User: How can a nanobody grip a site where greasy helical side chains sit beside charged and polar ones? Burying the first kind without stranding the second takes a close fit. The target is an Xre/MbcA/ParS-like antitoxin toxin-binding domain protein from Marinobacter.

Target sequence: MTLAAATQNRTNDRTLLAKALFNAADAMGVAKADVSKIVGRDRTGITRDGIDPQSKSGELALMFVRVYRGLYALVGGDRDNMRHWLTTDNEYFGQAPLQTMKTCEGLVRVVMYLDAIRGKV

Starting nanobody: QVQLQESGGGLVQAGGSLRLSCAASGSISSFVALGWYRQAPGKQRELLASIILGRRINYADSVKDRFTISRDNAKNTVYLQINSLKPEDTAVYYCNSERVGPGGDVEDYWGQGTQVTVSS

Modelled complex:
């Protein structure tokens, strides 16, 4: 594989992750400012450069997409149902899940919470 | 530790209605799943209705036009309205709830059940 081909493959991966991130955010009704806070990158930089899946921001973006997939599995593709759960105070987290997701530890806790209840529906 | 207590069962004529209640000993607002099951003698326990993450409501096909699940978070109570009752609806009706416990495991709670008997 040439250097130019390897560079193009990384560019495609960055672009695909950025698209997946914004699609997940839109499907859940999560504002772009909140997405930026959760993944630690500003929207303009993500749009221009994508997100390297092997970076720390890429790991956070992949976990954000896992939240979306977990919610989709539990309540379906209904944007209002997903948004409602994310923005409603939850005693397990001591606050809304969306606020909890704004730290790395909190995002992991929300992913694990949704994974734990998978299979009951 | 959460306790569930069903009420509202009894003897009713075919075509009648009952409202079953399930009182919880603690808050139900953050439960991940709330549901109603029934079990007739000699049959498997059957899921009738559920509320998932407080928003997604599912019904078994056999009851979806006659039964309605709801809840009142202020009263920590889940309801099942059961209409147009038939003799085949005769069963013990159970309330079930699930939450993620402090250790991260799913905790599963059941009531003791309330008998519904439908006479023809």

Model: Each step makes swaps in the template, the best binder so far, and is compared with it. Structures and binding changes alike are computed, not measured. Numbering runs sequentially along each chain, without an antibody scheme.

User: How do serine 29 to glutamate and leucine 53 to isoleucine change affinity?

Model: They probably lower it sharply, and no reliable pose emerges. The binder's Leu53, in CDR2, rests against the target's Leu74, Val75 and Trp85, where isoleucine's earlier branching may fit poorly. Ser29 only grazes the target's Glu91, which could repel a glutamate. Either swap could be responsible.

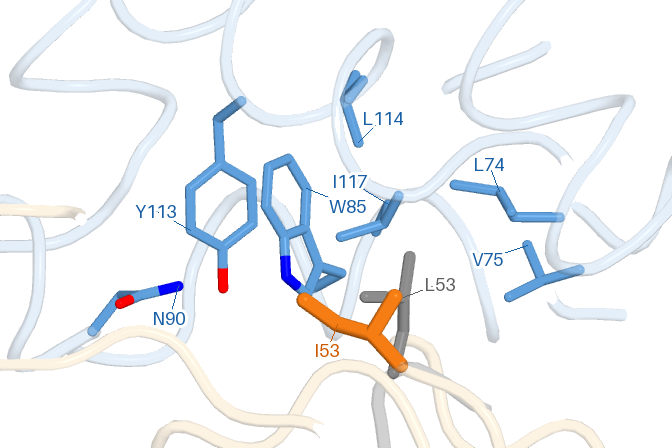
Leucine 53 to isoleucine, overlaid near the target's Leu74, Val75 and Trp85, with old side chains gray, new ones orange and target residues blue. Throughout, dashed lines are the polar contacts of just the one model drawn; some don't hold up in repeat predictions, and the text doesn't count them.

User: Would valine 106 to alanine be a gain or a loss?

Model: A predicted gain, giving a new template. In CDR3, valine touches the target's Ala116, Ile117 and Lys120, while alanine keeps only Lys120. The binder's Ser30 also loses a hydrogen bond. Lost contacts don't explain a gain, though a smaller side chain may ease crowding.

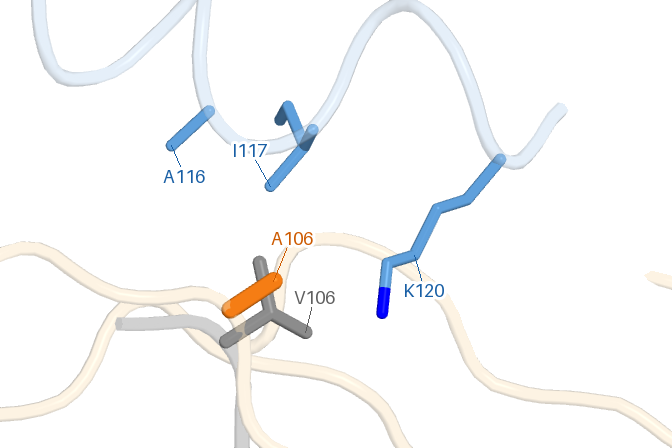
Valine 106 to alanine beside the target's Ala116, Ile117 and Lys120.

User: What is the expected effect of arginine 55 to lysine?

Model: Much weaker binding is expected, with no dependable pose. The binder's Arg55 hydrogen-bonds to the target's Asn81 and lies against its His84. Lysine keeps the charge but lacks the flat guanidinium group, which may matter in this template.

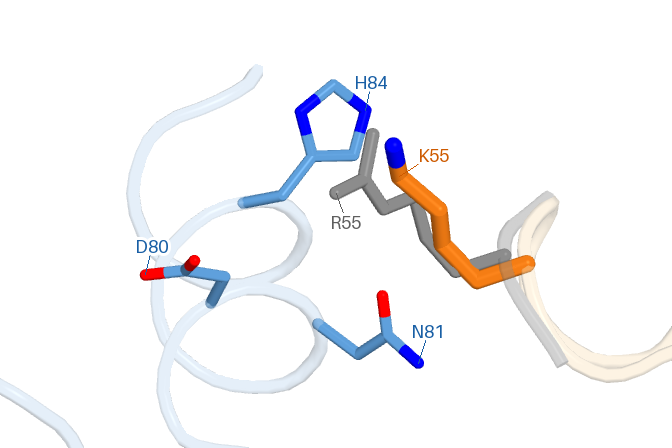
Arginine 55 to lysine near the target's Asp80, Asn81 and His84.

User: Does arginine 56 to leucine weaken binding?

Model: Yes, in the prediction. Both side chains touch the target's Val75, and the binder's Arg55 even gains a hydrogen bond to the target's His84, so the contacts leave the loss unexplained.

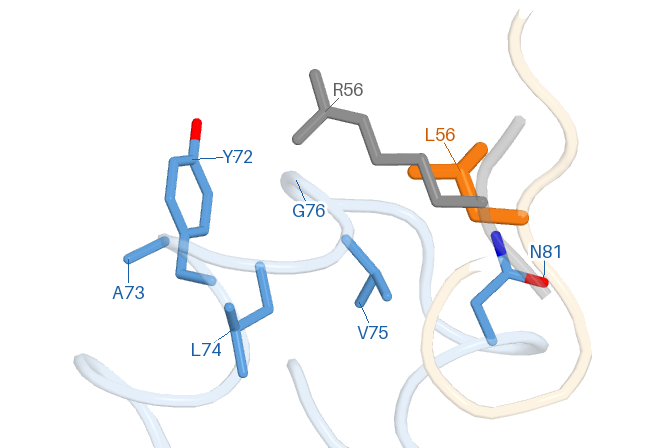
Arginine 56 to leucine beside the target's Leu74 and Val75.

User: Do arginine 55 to lysine and arginine 56 to leucine together damage the interface?

Model: Yes, binding likely suffers badly. No credible pose remains to show their contacts with the target's Asn81, His84 and Val75. Each swap already loses alone on this template.

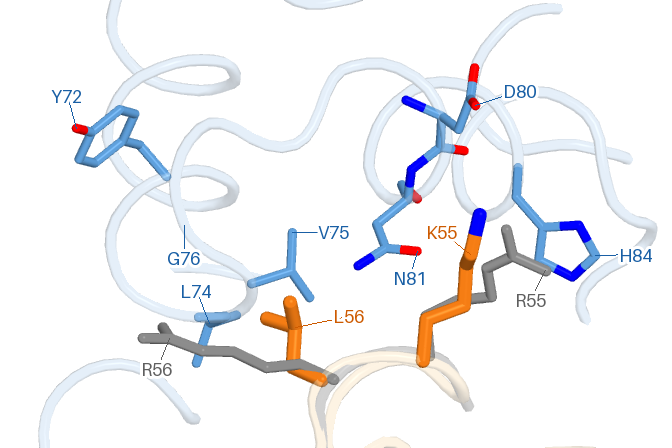
Arginine 55 to lysine and arginine 56 to leucine, overlaid near the target's Val75, Asn81 and His84.

User: What are isoleucine 52 to glutamine and arginine 55 to histidine likely to do?

Model: Likely diminish binding greatly. The binder docks differently: position 52 leaves the target's Leu74 to graze its Leu62 and Arg66, and position 55 leaves its Asn81 and His84 for its Gln54. Losing a greasy contact and a hydrogen bond together may unseat CDR2.

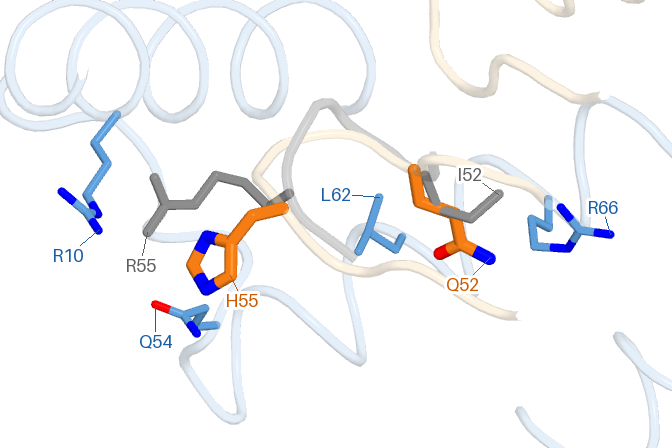
Isoleucine 52 to glutamine and arginine 55 to histidine, overlaid near the target's Gln54, Leu62 and Arg66.

User: How do valine 32 to lysine and isoleucine 52 to tryptophan change affinity?

Model: They probably lower it steeply, leaving the pose uncertain. The binder's Val32, in CDR1, meets the target's Tyr113 and Ile117, an awkward place to bury a charge. Tryptophan may also be too bulky against the target's Leu74.

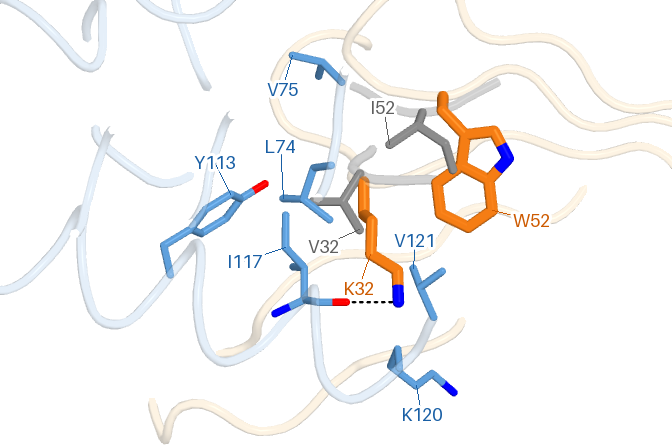
Valine 32 to lysine and isoleucine 52 to tryptophan near the target's Leu74, Tyr113 and Ile117.

User: Would valine 32 to alanine with arginine 55 to lysine be a gain or a loss?

Model: A predicted gain, and both enter the template. Ala32 keeps the target's Ile117 but releases its Tyr113. Lys55 still lies against the target's Asn81 and His84, without the hydrogen bond. Since this lysine loses badly alongside Val32, the alanine makes the difference, perhaps by letting the binder settle closer.

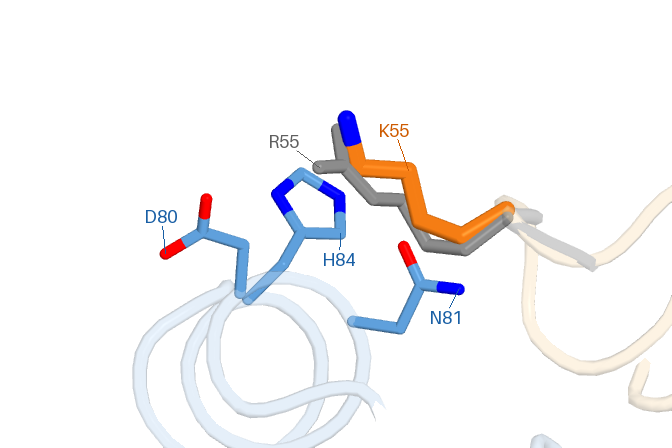
Arginine 55 to lysine beside the target's Asp80, Asn81 and His84.

User: What should I expect from leucine 53 to glycine with glycine 103 to aspartate?

Model: A large expected drop in binding, without a trustworthy pose. Glycine removes the side chain covering the target's Leu74, Val75 and Trp85. The binder's Gly103 has no steady contact, but replacing it could reshape CDR3.

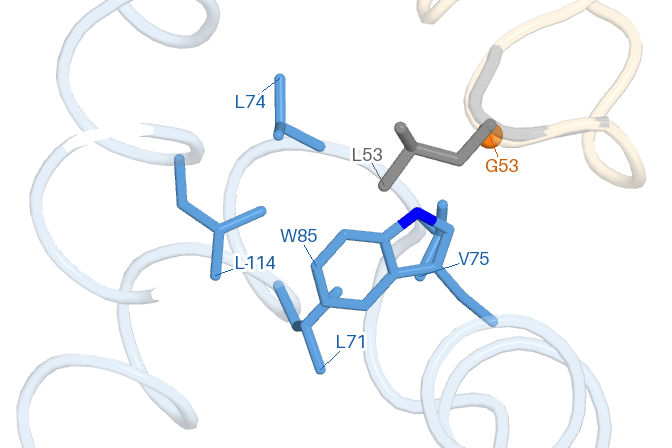
Leucine 53 to glycine, overlaid near the target's Leu74, Val75 and Trp85.

User: Do arginine 56 to tyrosine and proline 102 to tyrosine weaken binding?

Model: Yes, as modelled. Tyr56 keeps the target's Val75 and trades this template's hydrogen bond to the target's Leu74 backbone for one to its Asn81 backbone. Position 102 still just brushes the target's Tyr92. New contacts form with the target's Lys120, but the binder's Leu53 and Lys55 lose Val75 and Asn81 respectively, suggesting the ring displaces its neighbours.

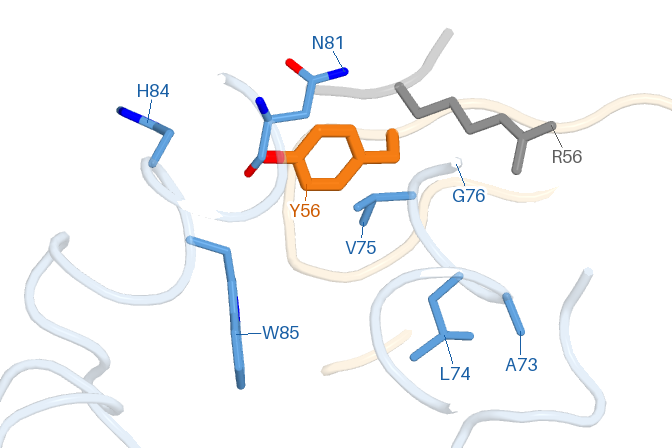
Arginine 56 to tyrosine beside the target's Leu74, Val75 and Asn81.

User: Do alanine 33 to tyrosine and arginine 56 to tryptophan damage the interface?

Model: No, binding likely holds about level, and the template stays. Tyr33 newly reaches the target's Lys120, while Trp56 spreads over its Val75, Asn81, His84 and Trp85, hydrogen-bonding to Asn81 instead of Leu74. The binder's Leu53 and Lys55 lose the same contacts as before, so gains and losses may cancel.

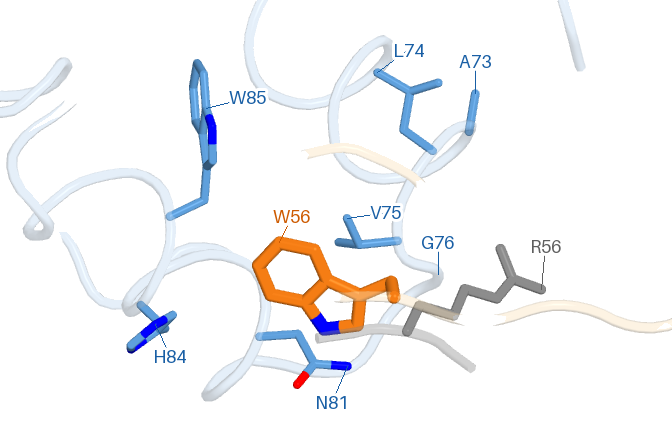
Arginine 56 to tryptophan beside the target's Val75, Asn81, His84 and Trp85.

User: What are arginine 56 to leucine and alanine 106 to isoleucine likely to do?

Model: Likely diminish binding greatly. Leu56 keeps the target's Val75 but loses the bond to its Leu74 backbone. Ile106 regains the target's Ala116 and Ile117, echoing the less favored valine. Bulk there may hurt, though this pair doesn't isolate it.

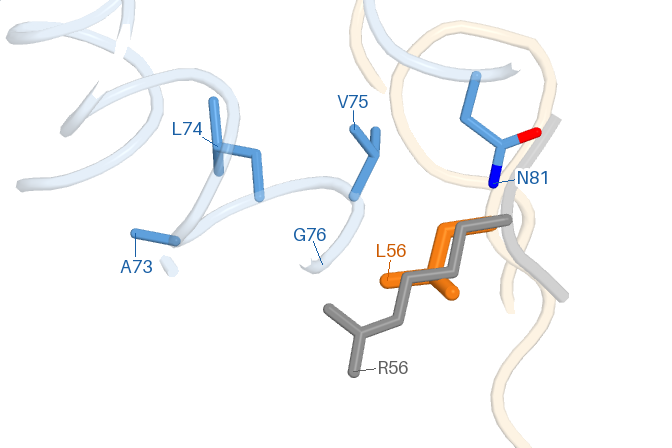
Arginine 56 to leucine near the target's Leu74 and Val75.

User: How do serine 27 to glycine and leucine 53 to alanine change affinity?

Model: They probably cut it heavily, and no convincing pose forms. The binder's Ser27 only skims the target's Glu91 here, so the likelier cause is alanine being too short to cover the target's Leu74, Val75 and Trp85.

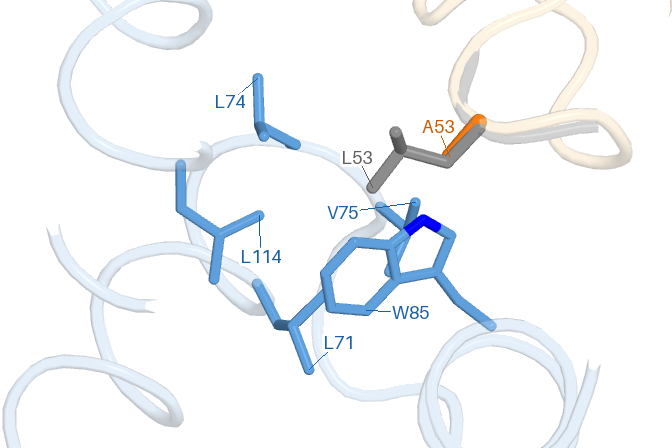
Leucine 53 to alanine, overlaid near the target's Leu74, Val75 and Trp85.

User: Would arginine 56 to leucine with isoleucine 57 to lysine be a gain or a loss?

Model: A predicted gain, and both are carried forward. Leu56 again keeps the target's Val75 without the backbone bond, and position 57 has no steady contact before or after. The binder's Lys55 now reaches the target's Asp80, a favorable charge pairing. Moving the positive charge along CDR2 may help, but neither swap is tested alone on this template.

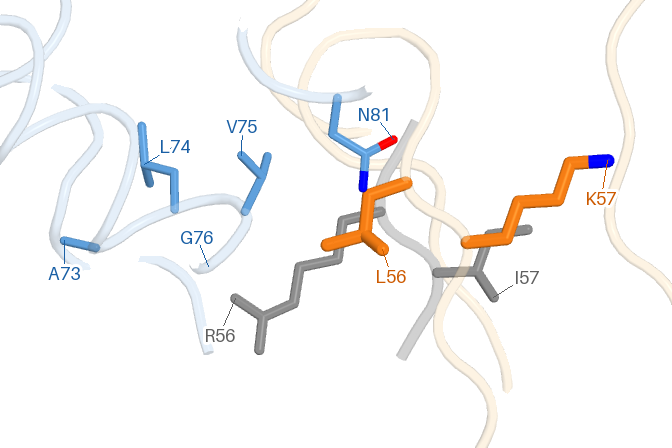
Arginine 56 to leucine and isoleucine 57 to lysine near the target's Leu74, Val75 and Asn81.

User: What is the expected effect of serine 30 to histidine with valine 100 to glutamine?

Model: Far weaker binding is expected, with the pose unresolved. The binder's small Ser30 nestles against the target's Asn90 and Glu91, hydrogen-bonding to the Glu91 backbone, where histidine may not fit. Glutamine puts a polar group where Val100 meets the target's Tyr92 and Tyr113.

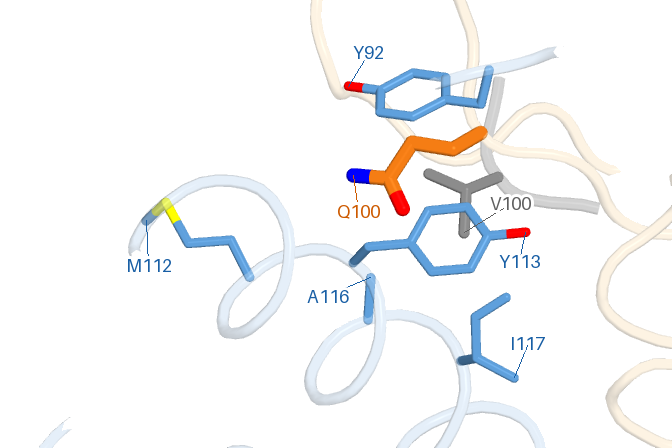
Valine 100 to glutamine near the target's Tyr92 and Tyr113.

User: Does valine 100 to alanine weaken binding?

Model: Yes, the predicted loss is large, and no firm pose survives. This lone swap suggests that the target's Tyr92 and Tyr113 need more hydrophobic surface than a single methyl group offers.

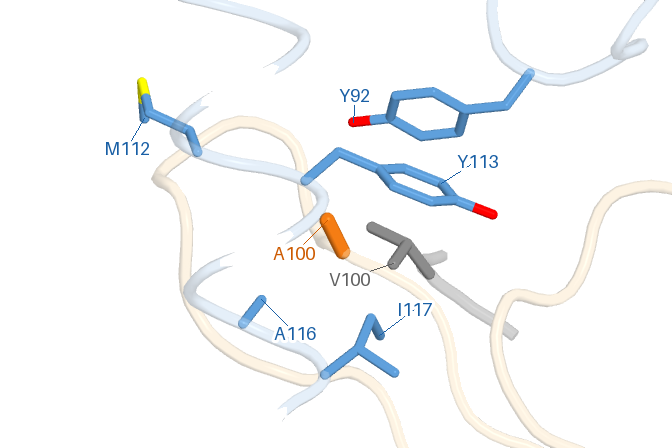
Valine 100 to alanine near the target's Tyr92 and Tyr113.

User: On this template, do serine 29 to glutamate and leucine 53 to isoleucine damage the interface?

Model: Yes, binding likely suffers severely, again without a reliable pose. Repulsion from the target's Glu91 and a poor fit against its Leu74, Val75 and Trp85 both remain plausible.

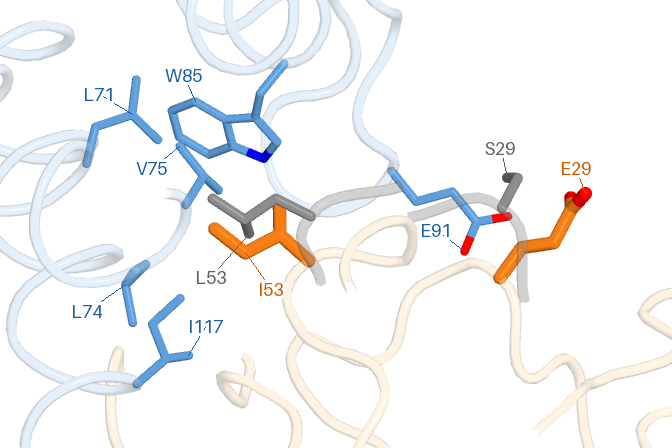
Serine 29 to glutamate and leucine 53 to isoleucine near the target's Leu74, Val75, Trp85 and Glu91.

User: Which design comes out best?

Model: The one carrying Ala32, Lys55, Leu56, Lys57 and Ala106. Its modelled interface is confident, and it is predicted to bind far better than the start.

Final sequence: QVQLQESGGGLVQAGGSLRLSCAASGSISSFAALGWYRQAPGKQRELLASIILGKLKNYADSVKDRFTISRDNAKNTVYLQINSLKPEDTAVYYCNSERVGPGGDAEDYWGQGTQVTVSS

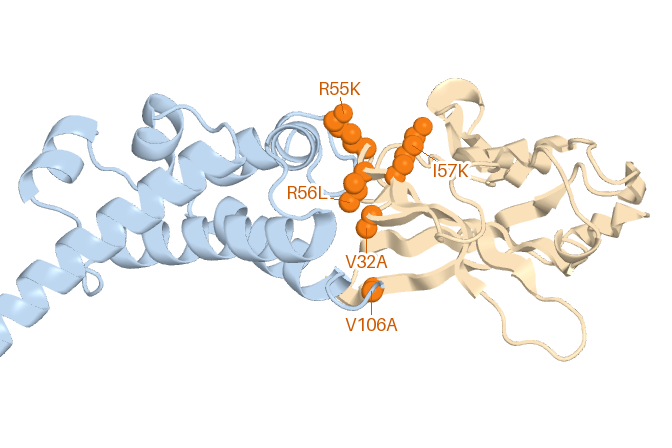
The final complex, with the target pale blue, the binder pale orange and changed side chains as orange spheres.

User: What does this target want from a binder?

Model: The predictions favor two hydrophobic anchors: the binder's Ile52 and Leu53 on the target patch formed by Leu74, Val75 and Trp85, and its Val100 against the target's Tyr92 and Tyr113. Shrinking the latter is costly, and every variant altering 52 or 53 loses, though always with a second swap.

Around these, they favor the binder's Ser30 bonding to the target's Glu91 backbone, and small alanines at 32 and 106, near the target's Ile117 and Lys120. Lys55 suits the target's Asp80, Asn81 and His84 when Ala32 accompanies it, and Leu56 on the target's Val75 wins only alongside Lys57.

They argue against polar replacements at the anchors, charge at 32 and bulk at 106. Aromatic rings at 56 add contacts but bring no predicted gain in the pairs tried.